Student: The target is a bacterial SufE family protein: MTWTFDYVPRVPPTLARYIARFQAADRDTRLESLLDLSRRLPPLPESFAAEAEREAHRVAECQTPVFLWAAREGGVVRLAADVPRESPTVRGFVALLVTTLDGATPAEIAAVPDDLLHELRLDDALGMLRTQGLSAIVRRIKRIANSA

The starting design is a 66-residue minibinder: DEERRRRAEEEAVAREARRLGLEGDRAFVFALEDAIIIFFLRHPGGPADQDTLRAIADRVLERMRR

Structure prediction before any mutation:
């Protein structure tokens, strides 16, 4: 440990529980969890769904058409996303991010590992190309949370 | 056997994407991969025959084109 403070940043507890659960699970259990999560991606608010600038929210690094709305509001970060139903593994990962990080503080988001996909053992399940695109989503969220 | 099944999934995806001429359509390839993964999750005891995998790929393509 290279430094010590009174405070050690932590990811949101719900994300920490997913990380522990995925690390303990076999591949099939991790995939089933993603499929279940894909059904629980919150719907976009209607104002976002009708937005003329939808393409500006596209995560270009992802080959799957992932759209992400992320902004700081007061002391927390707000997240919403849209992912095609034909891509339930990607949709499930995005749902995991939205449900665990929406309303999180910048400090909590800063604690999220840059290699979250590896920590969830999803690099084995999803392959390199999808993992690289999905990691870009994590980096974008962290960048927005840390902007002044 | 997890590795063997993963490779069987990858081989099926590659074969069907090639048959349909969609190897370069990454959104299709990933949607097909998901459909094949789901099929293998639901049928863990047996390999899918070629006609079943072809039907899965055709259905994915139809759904994406609407």
């Amino acid at each position: 440990m290279t430094w010590t403070f009174d405070y050690v940043p932590r990811v949101p507890p719900t994300l920490a529980r997913y990380i522990a659960r995925f690390q303990a699970a076999d591949r099939d259990t991790r995939l089933e969890s993603l499929l279940d999560l894909s059904r629980r991606l919150p719907p976009l608010p209607e104002s976002f769904a009708a937005e003329a600038e939808r393409e500006a929210h596209r995560v270009a690094e992802c080959q799957t058409p992932v759209f992400l709305w992320a902004a700081r509001e007061g002391g927390v970060v707000r997240l919403a996303a849209d992912v095609p139903r034909e891509s339930p593994t990607v949709r499930g990962f995005v749902a995991l991010l939205v449900t665990t990080l929406d309303g999180a503080t910048p400090a909590e988001i800063a604690a999220v590992p840059d290699d979250l996909l590896h920590e969830l053992r999803l690099d084995d399940a999803l392959g390199m190309l999808r993992t690289q695109g999905l990691s870009a989503i994590v980096r974008r969220i962290k960048r927005i949370a840390n902007s002044a | 056997d997890e590795e063997r099944r993963r490779r069987a999934e990858e081989e099926a995806v590659a074969r069907e994407a090639r048959r349909l001429g969609l190897e370069g359509d990454r959104a299709f390839v990933f949607a097909l991969e998901d459909a094949i993964i789901i099929f293998f999750l639901r049928h863990p005891g047996g390999p899918a025959d070629q006609d079943t995998l072809r039907a899965i790929a055709d259905r994915v393509l139809e759904r994406m084109r609407r």

Where do they meet?

Tutor: The binder's second helix lies along target Q63, L129, R130, P88, T89, L31 and L35, while its first helix meets target R27 and D28. All structures and binding changes here are computed, not measured. Each mutant is compared with the reference, the best design so far.

Student: What does E9D do? Binder E9 forms a salt bridge with target R27.

Tutor: It is predicted to be harmful. Aspartate keeps the charge but makes no steady contact, probably because it is one carbon too short.

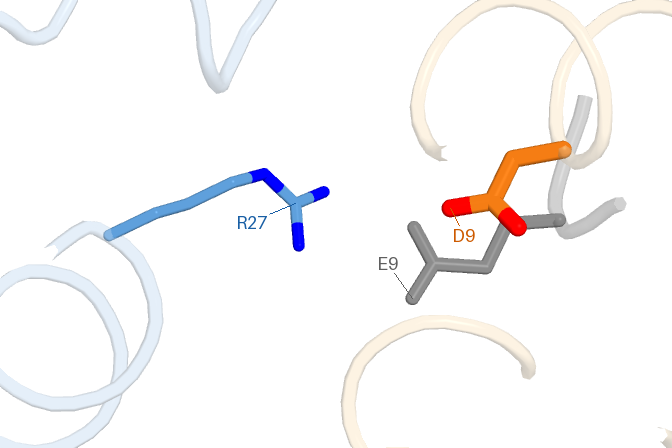
E9D near target R27, with the old side chain gray, the new one orange and target residues blue. The close-ups each come from a single predicted structure, whose polar contacts are dashed; a bond that most other predictions lack is treated as absent in the text.

Student: And R26M? The arginine rests against target Q63 and L129.

Tutor: This substitution is predicted to be helpful and becomes the reference. Methionine keeps both contacts, and an uncharged chain may suit the greasy L129 better.

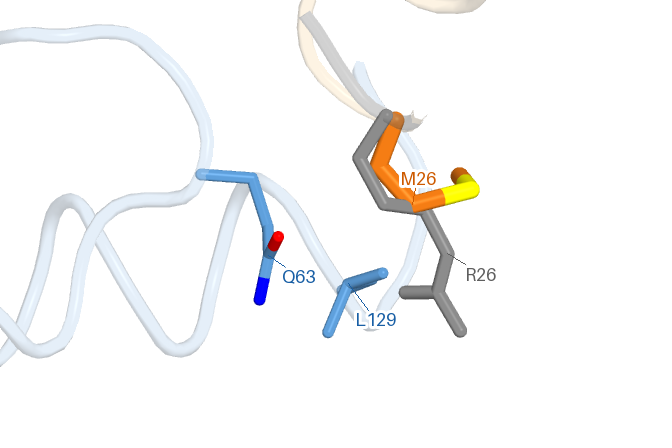
R26M beside target Q63 and L129.

Student: Next is D34N. Binder D34 touches target P88, hydrogen-bonds to the side chain and backbone of T89, and forms a salt bridge with R130.

Tutor: The prediction is very harmful. No reliable bound arrangement emerges. Asparagine is nearly the same size, so the charge and hydrogen-bond acceptors of the carboxylate seem to matter.

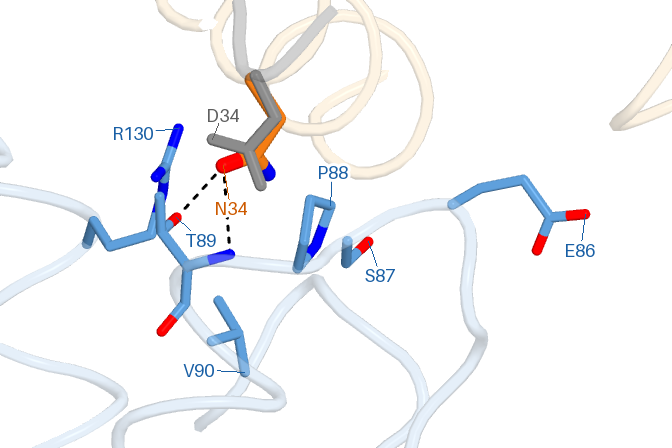
D34N among target P88, T89 and R130.

Student: What about M26F+E33Q+I38T? In that order, the old residues contact target Q63 and L129, pair with R130, and pack against L35.

Tutor: Together they are predicted to be harmless, without a gain, so the reference stays. Phenylalanine keeps both contacts, glutamine hydrogen-bonds to target R130, and threonine only grazes L35. Small effects could be cancelling.

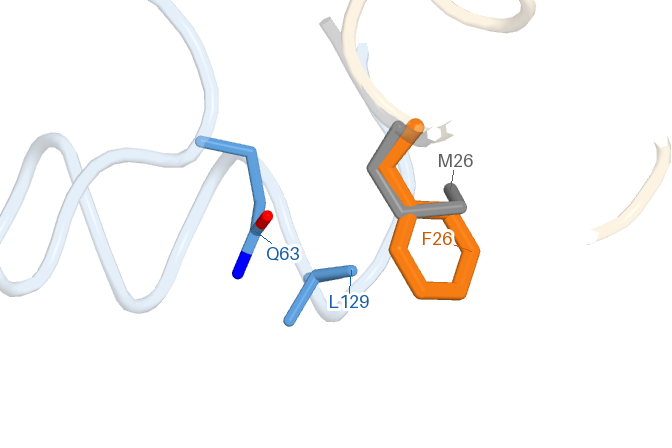
M26F beside target Q63 and L129.

Student: And A27H+E33Q? Binder A27 just brushes target Q63 and P65, and E33 has its salt bridge to R130.

Tutor: The pair is predicted to be helpful, and both carry forward. Histidine settles against target P65 and P84, while glutamine hydrogen-bonds to R130. A ring covering two prolines is a plausible gain, though neither substitution is tested alone.

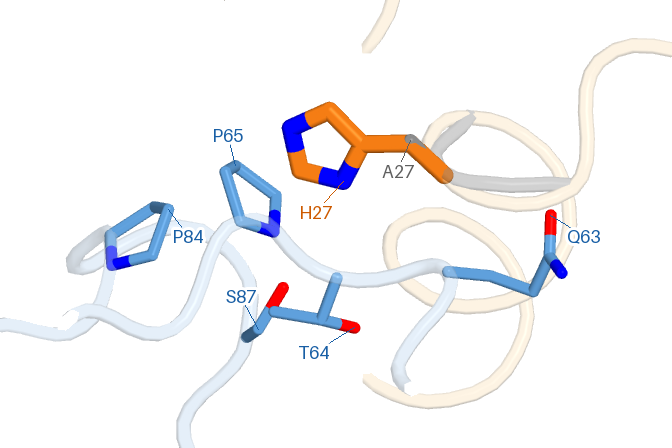
A27H near target P65 and P84.

Student: D49E changes a binder loop residue with no steady target contact. What happens?

Tutor: It is predicted to be neutral. Glutamate makes no lasting contact either.

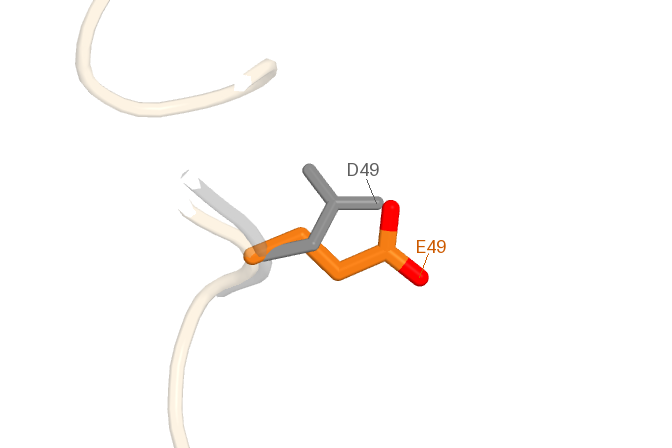
D49E, with no target residue close enough to draw.

Student: How about E2S? Binder E2 lies against target R27 and hydrogen-bonds to its backbone, close to the like-charged D26.

Tutor: Harmless is the prediction, but it is not adopted. Serine hardly reaches target R27, so relief from repulsion may offset the lost contact.

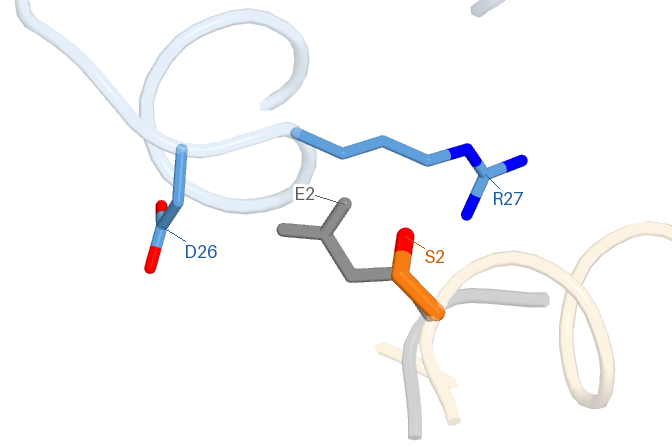
E2S near target D26 and R27.

Student: What does D34E do to the aspartate's network with target P88, T89 and R130?

Tutor: It is predicted to be very harmful. Yet glutamate keeps those contacts and adds target S87 and V90, so its own contacts don't explain the result. The longer chain may displace the helix, since binder H27 loses target P84 and binder A31 loses target E86.

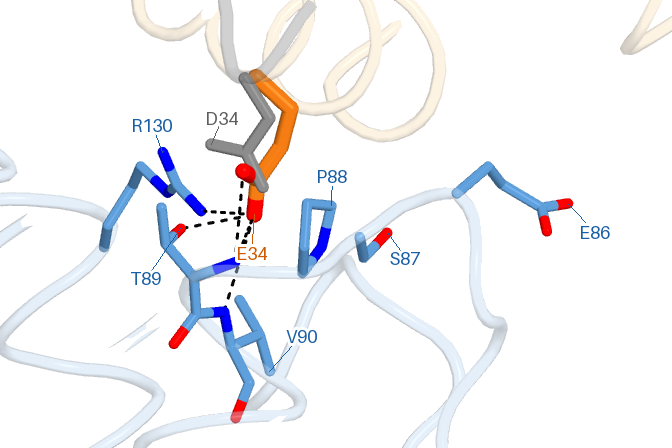
D34E among target S87, P88, T89, V90 and R130.

Student: And E2D+D34S, changing the glutamate on target R27 along with that same aspartate?

Tutor: The model rates this very harmful. Serine hydrogen-bonds to target T89 and R130 but lacks the salt bridge and the backbone bond. Binder D2 sits near the like-charged target D28. Given the other variants at 34, I suspect the serine most.

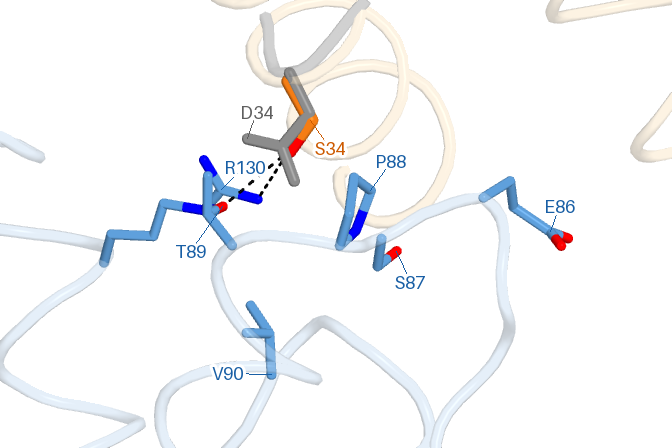
D34S among target P88, T89 and R130.

Student: Next is F30L+Q33Y. Binder F30 packs against target Q63, L129 and R130, and Q33 hydrogen-bonds to R130.

Tutor: This mutant is predicted to be harmful. Leucine reaches the same three residues, perhaps less snugly than a flat ring, and tyrosine leans on target R130 without the hydrogen bond. Either could be responsible.

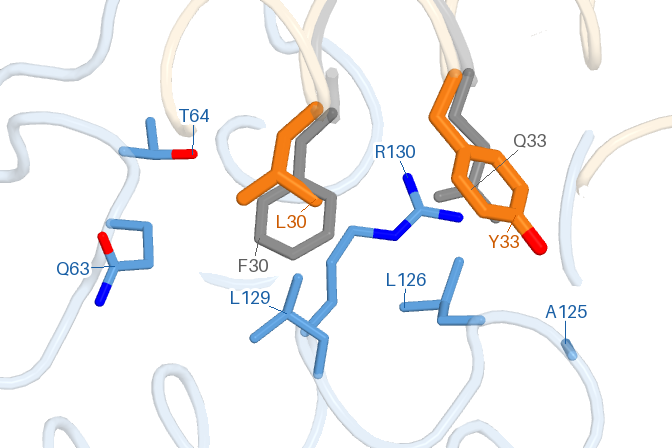
F30L+Q33Y near target Q63, L129 and R130.

Student: What about F30D+I37L? That is the same phenylalanine, plus an isoleucine resting on target L31.

Tutor: The predicted effect is harmful. Leucine keeps target L31. Aspartate gains hydrogen bonds to T64 but gives up L129, and polar bonds may be poor compensation for hydrophobic packing.

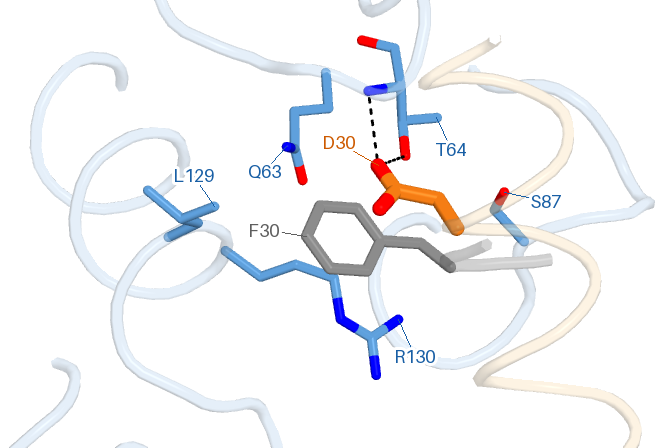
F30D near target Q63, T64, L129 and R130.

Student: And R5Y+R6Y+A31N? Binder R5 pairs with target D28, R6 skims R27 and D124, and A31 sits against E86.

Tutor: The three are predicted to be harmful. Y5 loses the salt bridge and Y6 makes only glancing contacts. N31 adds a hydrogen bond to target S87, but binder H27 and M64 lose target P84 and E86, respectively. The blame can't be divided.

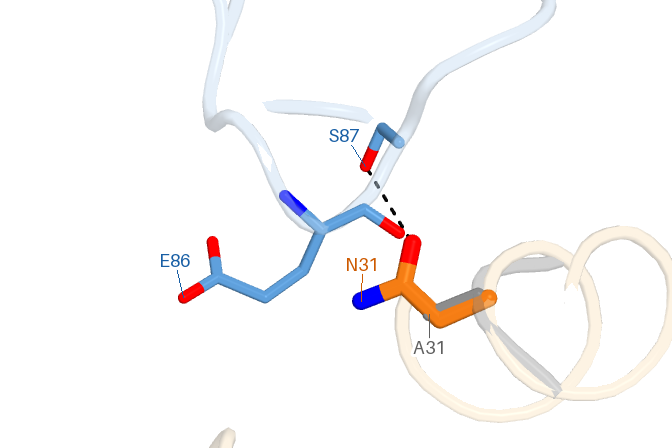
A31N beside target E86 and S87.

Student: Then E9F+M26P+H27E. These positions hold target R27, the Q63 and L129 patch, and the two prolines, respectively.

Tutor: The combination comes out as very harmful in the prediction. F9 loses the salt bridge, P26 loses target L129, and E27 finds no steady partner. Binder D34 also loses its bond to the target T89 backbone, so the helix may have shifted.

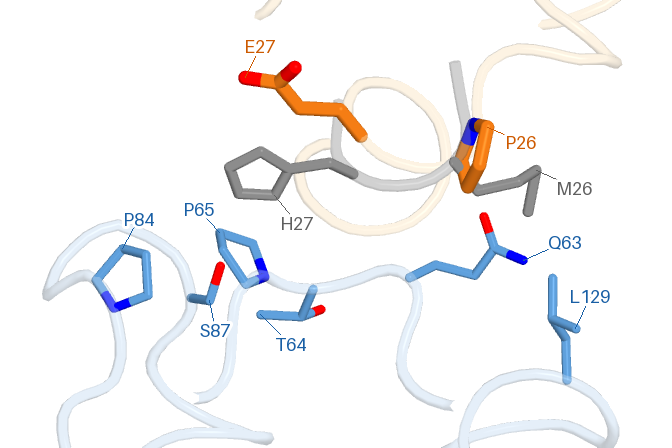
M26P+H27E near target Q63, P65, P84 and L129.

Student: What of M26F+F30H, where both old residues touch target Q63 and L129, and F30 also R130?

Tutor: It is predicted to be harmful. Neither new residue packs against target L129. F26 is tolerated in an earlier combination, which points toward the more polar histidine without proving it.

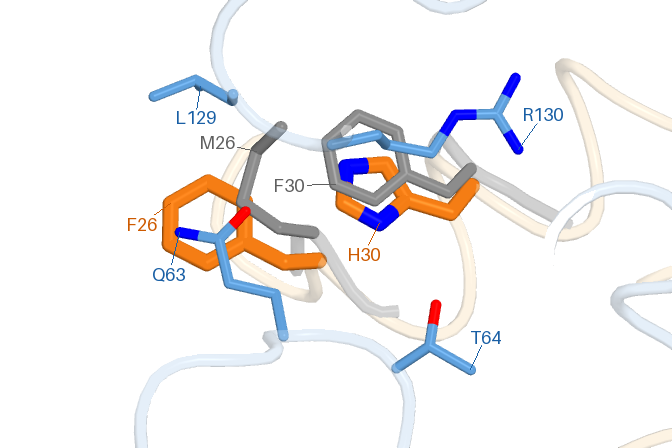
M26F+F30H near target Q63, L129 and R130.

Student: And E2D+R6M+R42K? Binder E2 contacts target R27, R6 lightly touches R27 and D124, and R42 pairs with E32.

Tutor: These are predicted to be harmless, leaving the reference in place. D2 still meets target R27, M6 packs against R27 and D124, and K42 loses the salt bridge. That bridge may be dispensable, or the new packing may compensate.

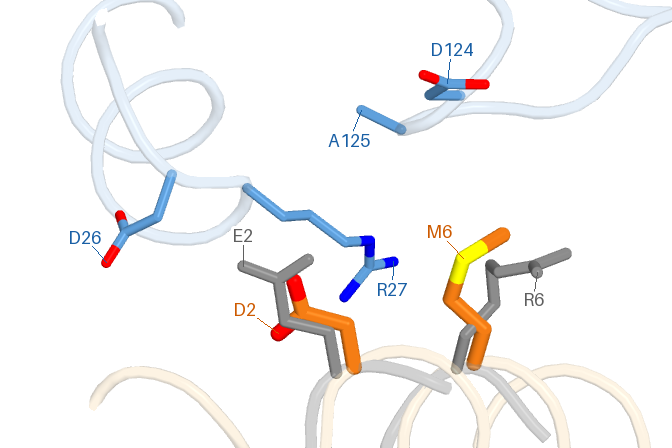
E2D+R6M near target D26, R27 and D124.

Student: How does F30Q+M64T fare? Binder F30 covers target Q63, L129 and R130, while M64, in the third helix, touches E86.

Tutor: It is predicted to be very harmful. Threonine keeps target E86. Glutamine hydrogen-bonds to target T64 and retains R130 but loses Q63 and L129, again suggesting that this patch prefers a hydrophobic ring.

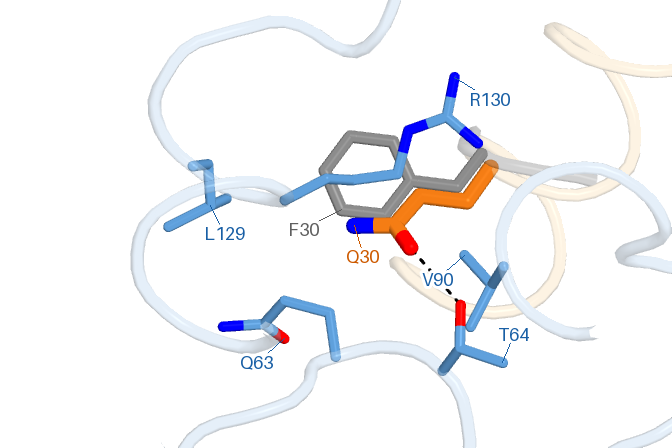
F30Q near target Q63, T64, L129 and R130.

Student: What about E2S+V13A+I38V? Binder E2 lies on target R27, V13 has no steady contact, and I38 meets L35.

Tutor: This set is predicted to be helpful and becomes the reference. S2 and V38 keep those partners, A13 makes no steady contact, and binder R6 gains target L126 and G127. However, binder Q33 loses its hydrogen bond, I37 its packing and R42 its salt bridge. E2S alone is neutral, and the contacts don't clearly explain the gain.

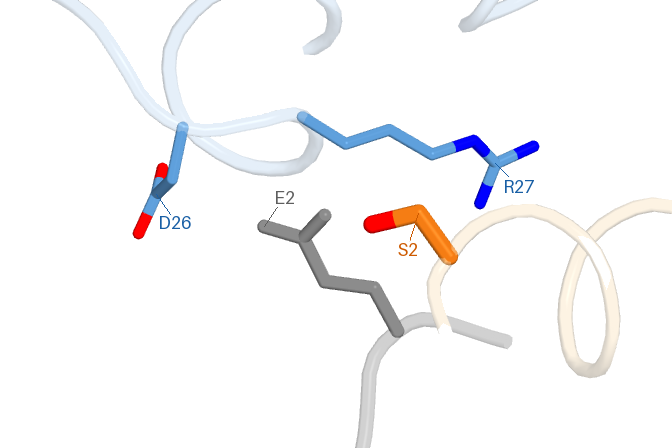
E2S near target D26 and R27.

Student: And R63Y? Binder R63 only grazes target E86.

Tutor: The prediction is neutral, so it is not kept. Tyrosine packs against target E86 and binder H27 gains a hydrogen bond to it, but extra contacts need not improve a design.

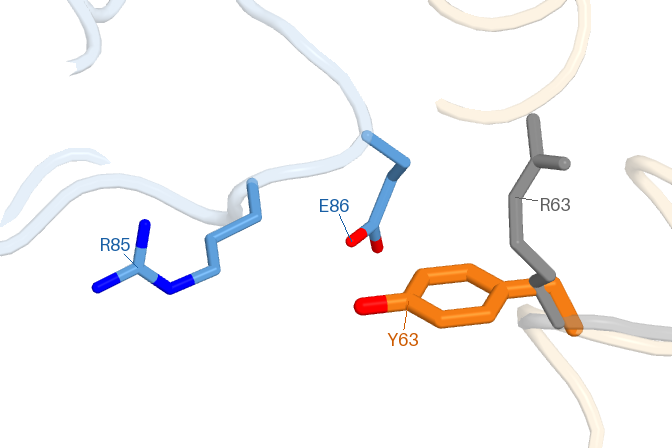
R63Y beside target R85 and E86.

Student: Which design is best overall?

Tutor: The one carrying E2S+V13A+R26M+A27H+E33Q+I38V: DSERRRRAEEEAAAREARRLGLEGDMHFVFALQDAIIVFFLRHPGGPADQDTLRAIADRVLERMRR

It is predicted to bind far better than the start, with a confidently modelled interface.

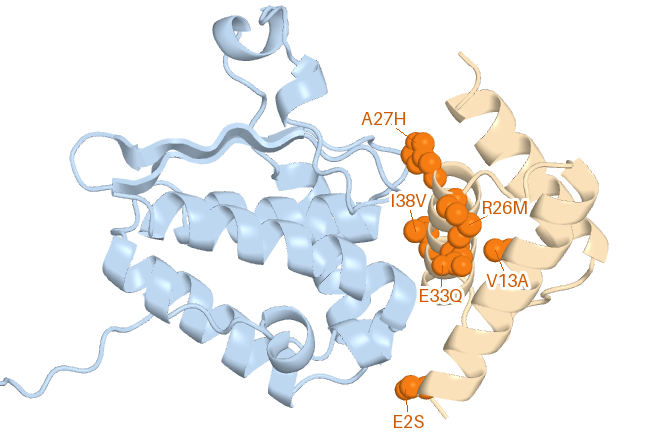
The final complex, with the target pale blue, the binder pale orange and changed side chains as orange spheres.

Student: So what does this target want from a binder?

Tutor: The predictions favor, above all, aspartate at binder position 34, linking target T89 and R130. Even close relatives do badly there. They favor phenylalanine at 30 against target Q63, L129 and R130, although every replacement comes with another substitution. Methionine suits 26, histidine at 27 appears to suit target P65 and P84, and hydrophobic V38 and L41 cover target L35 and L31. On the first helix, they favor a full-length glutamate at 9 for target R27, and probably arginine at 5 for target D28. Binder positions 2, 49 and 63 look tolerant. Avoid changing D34, shortening E9, or trading the hydrophobic packing at 30 for polar contacts.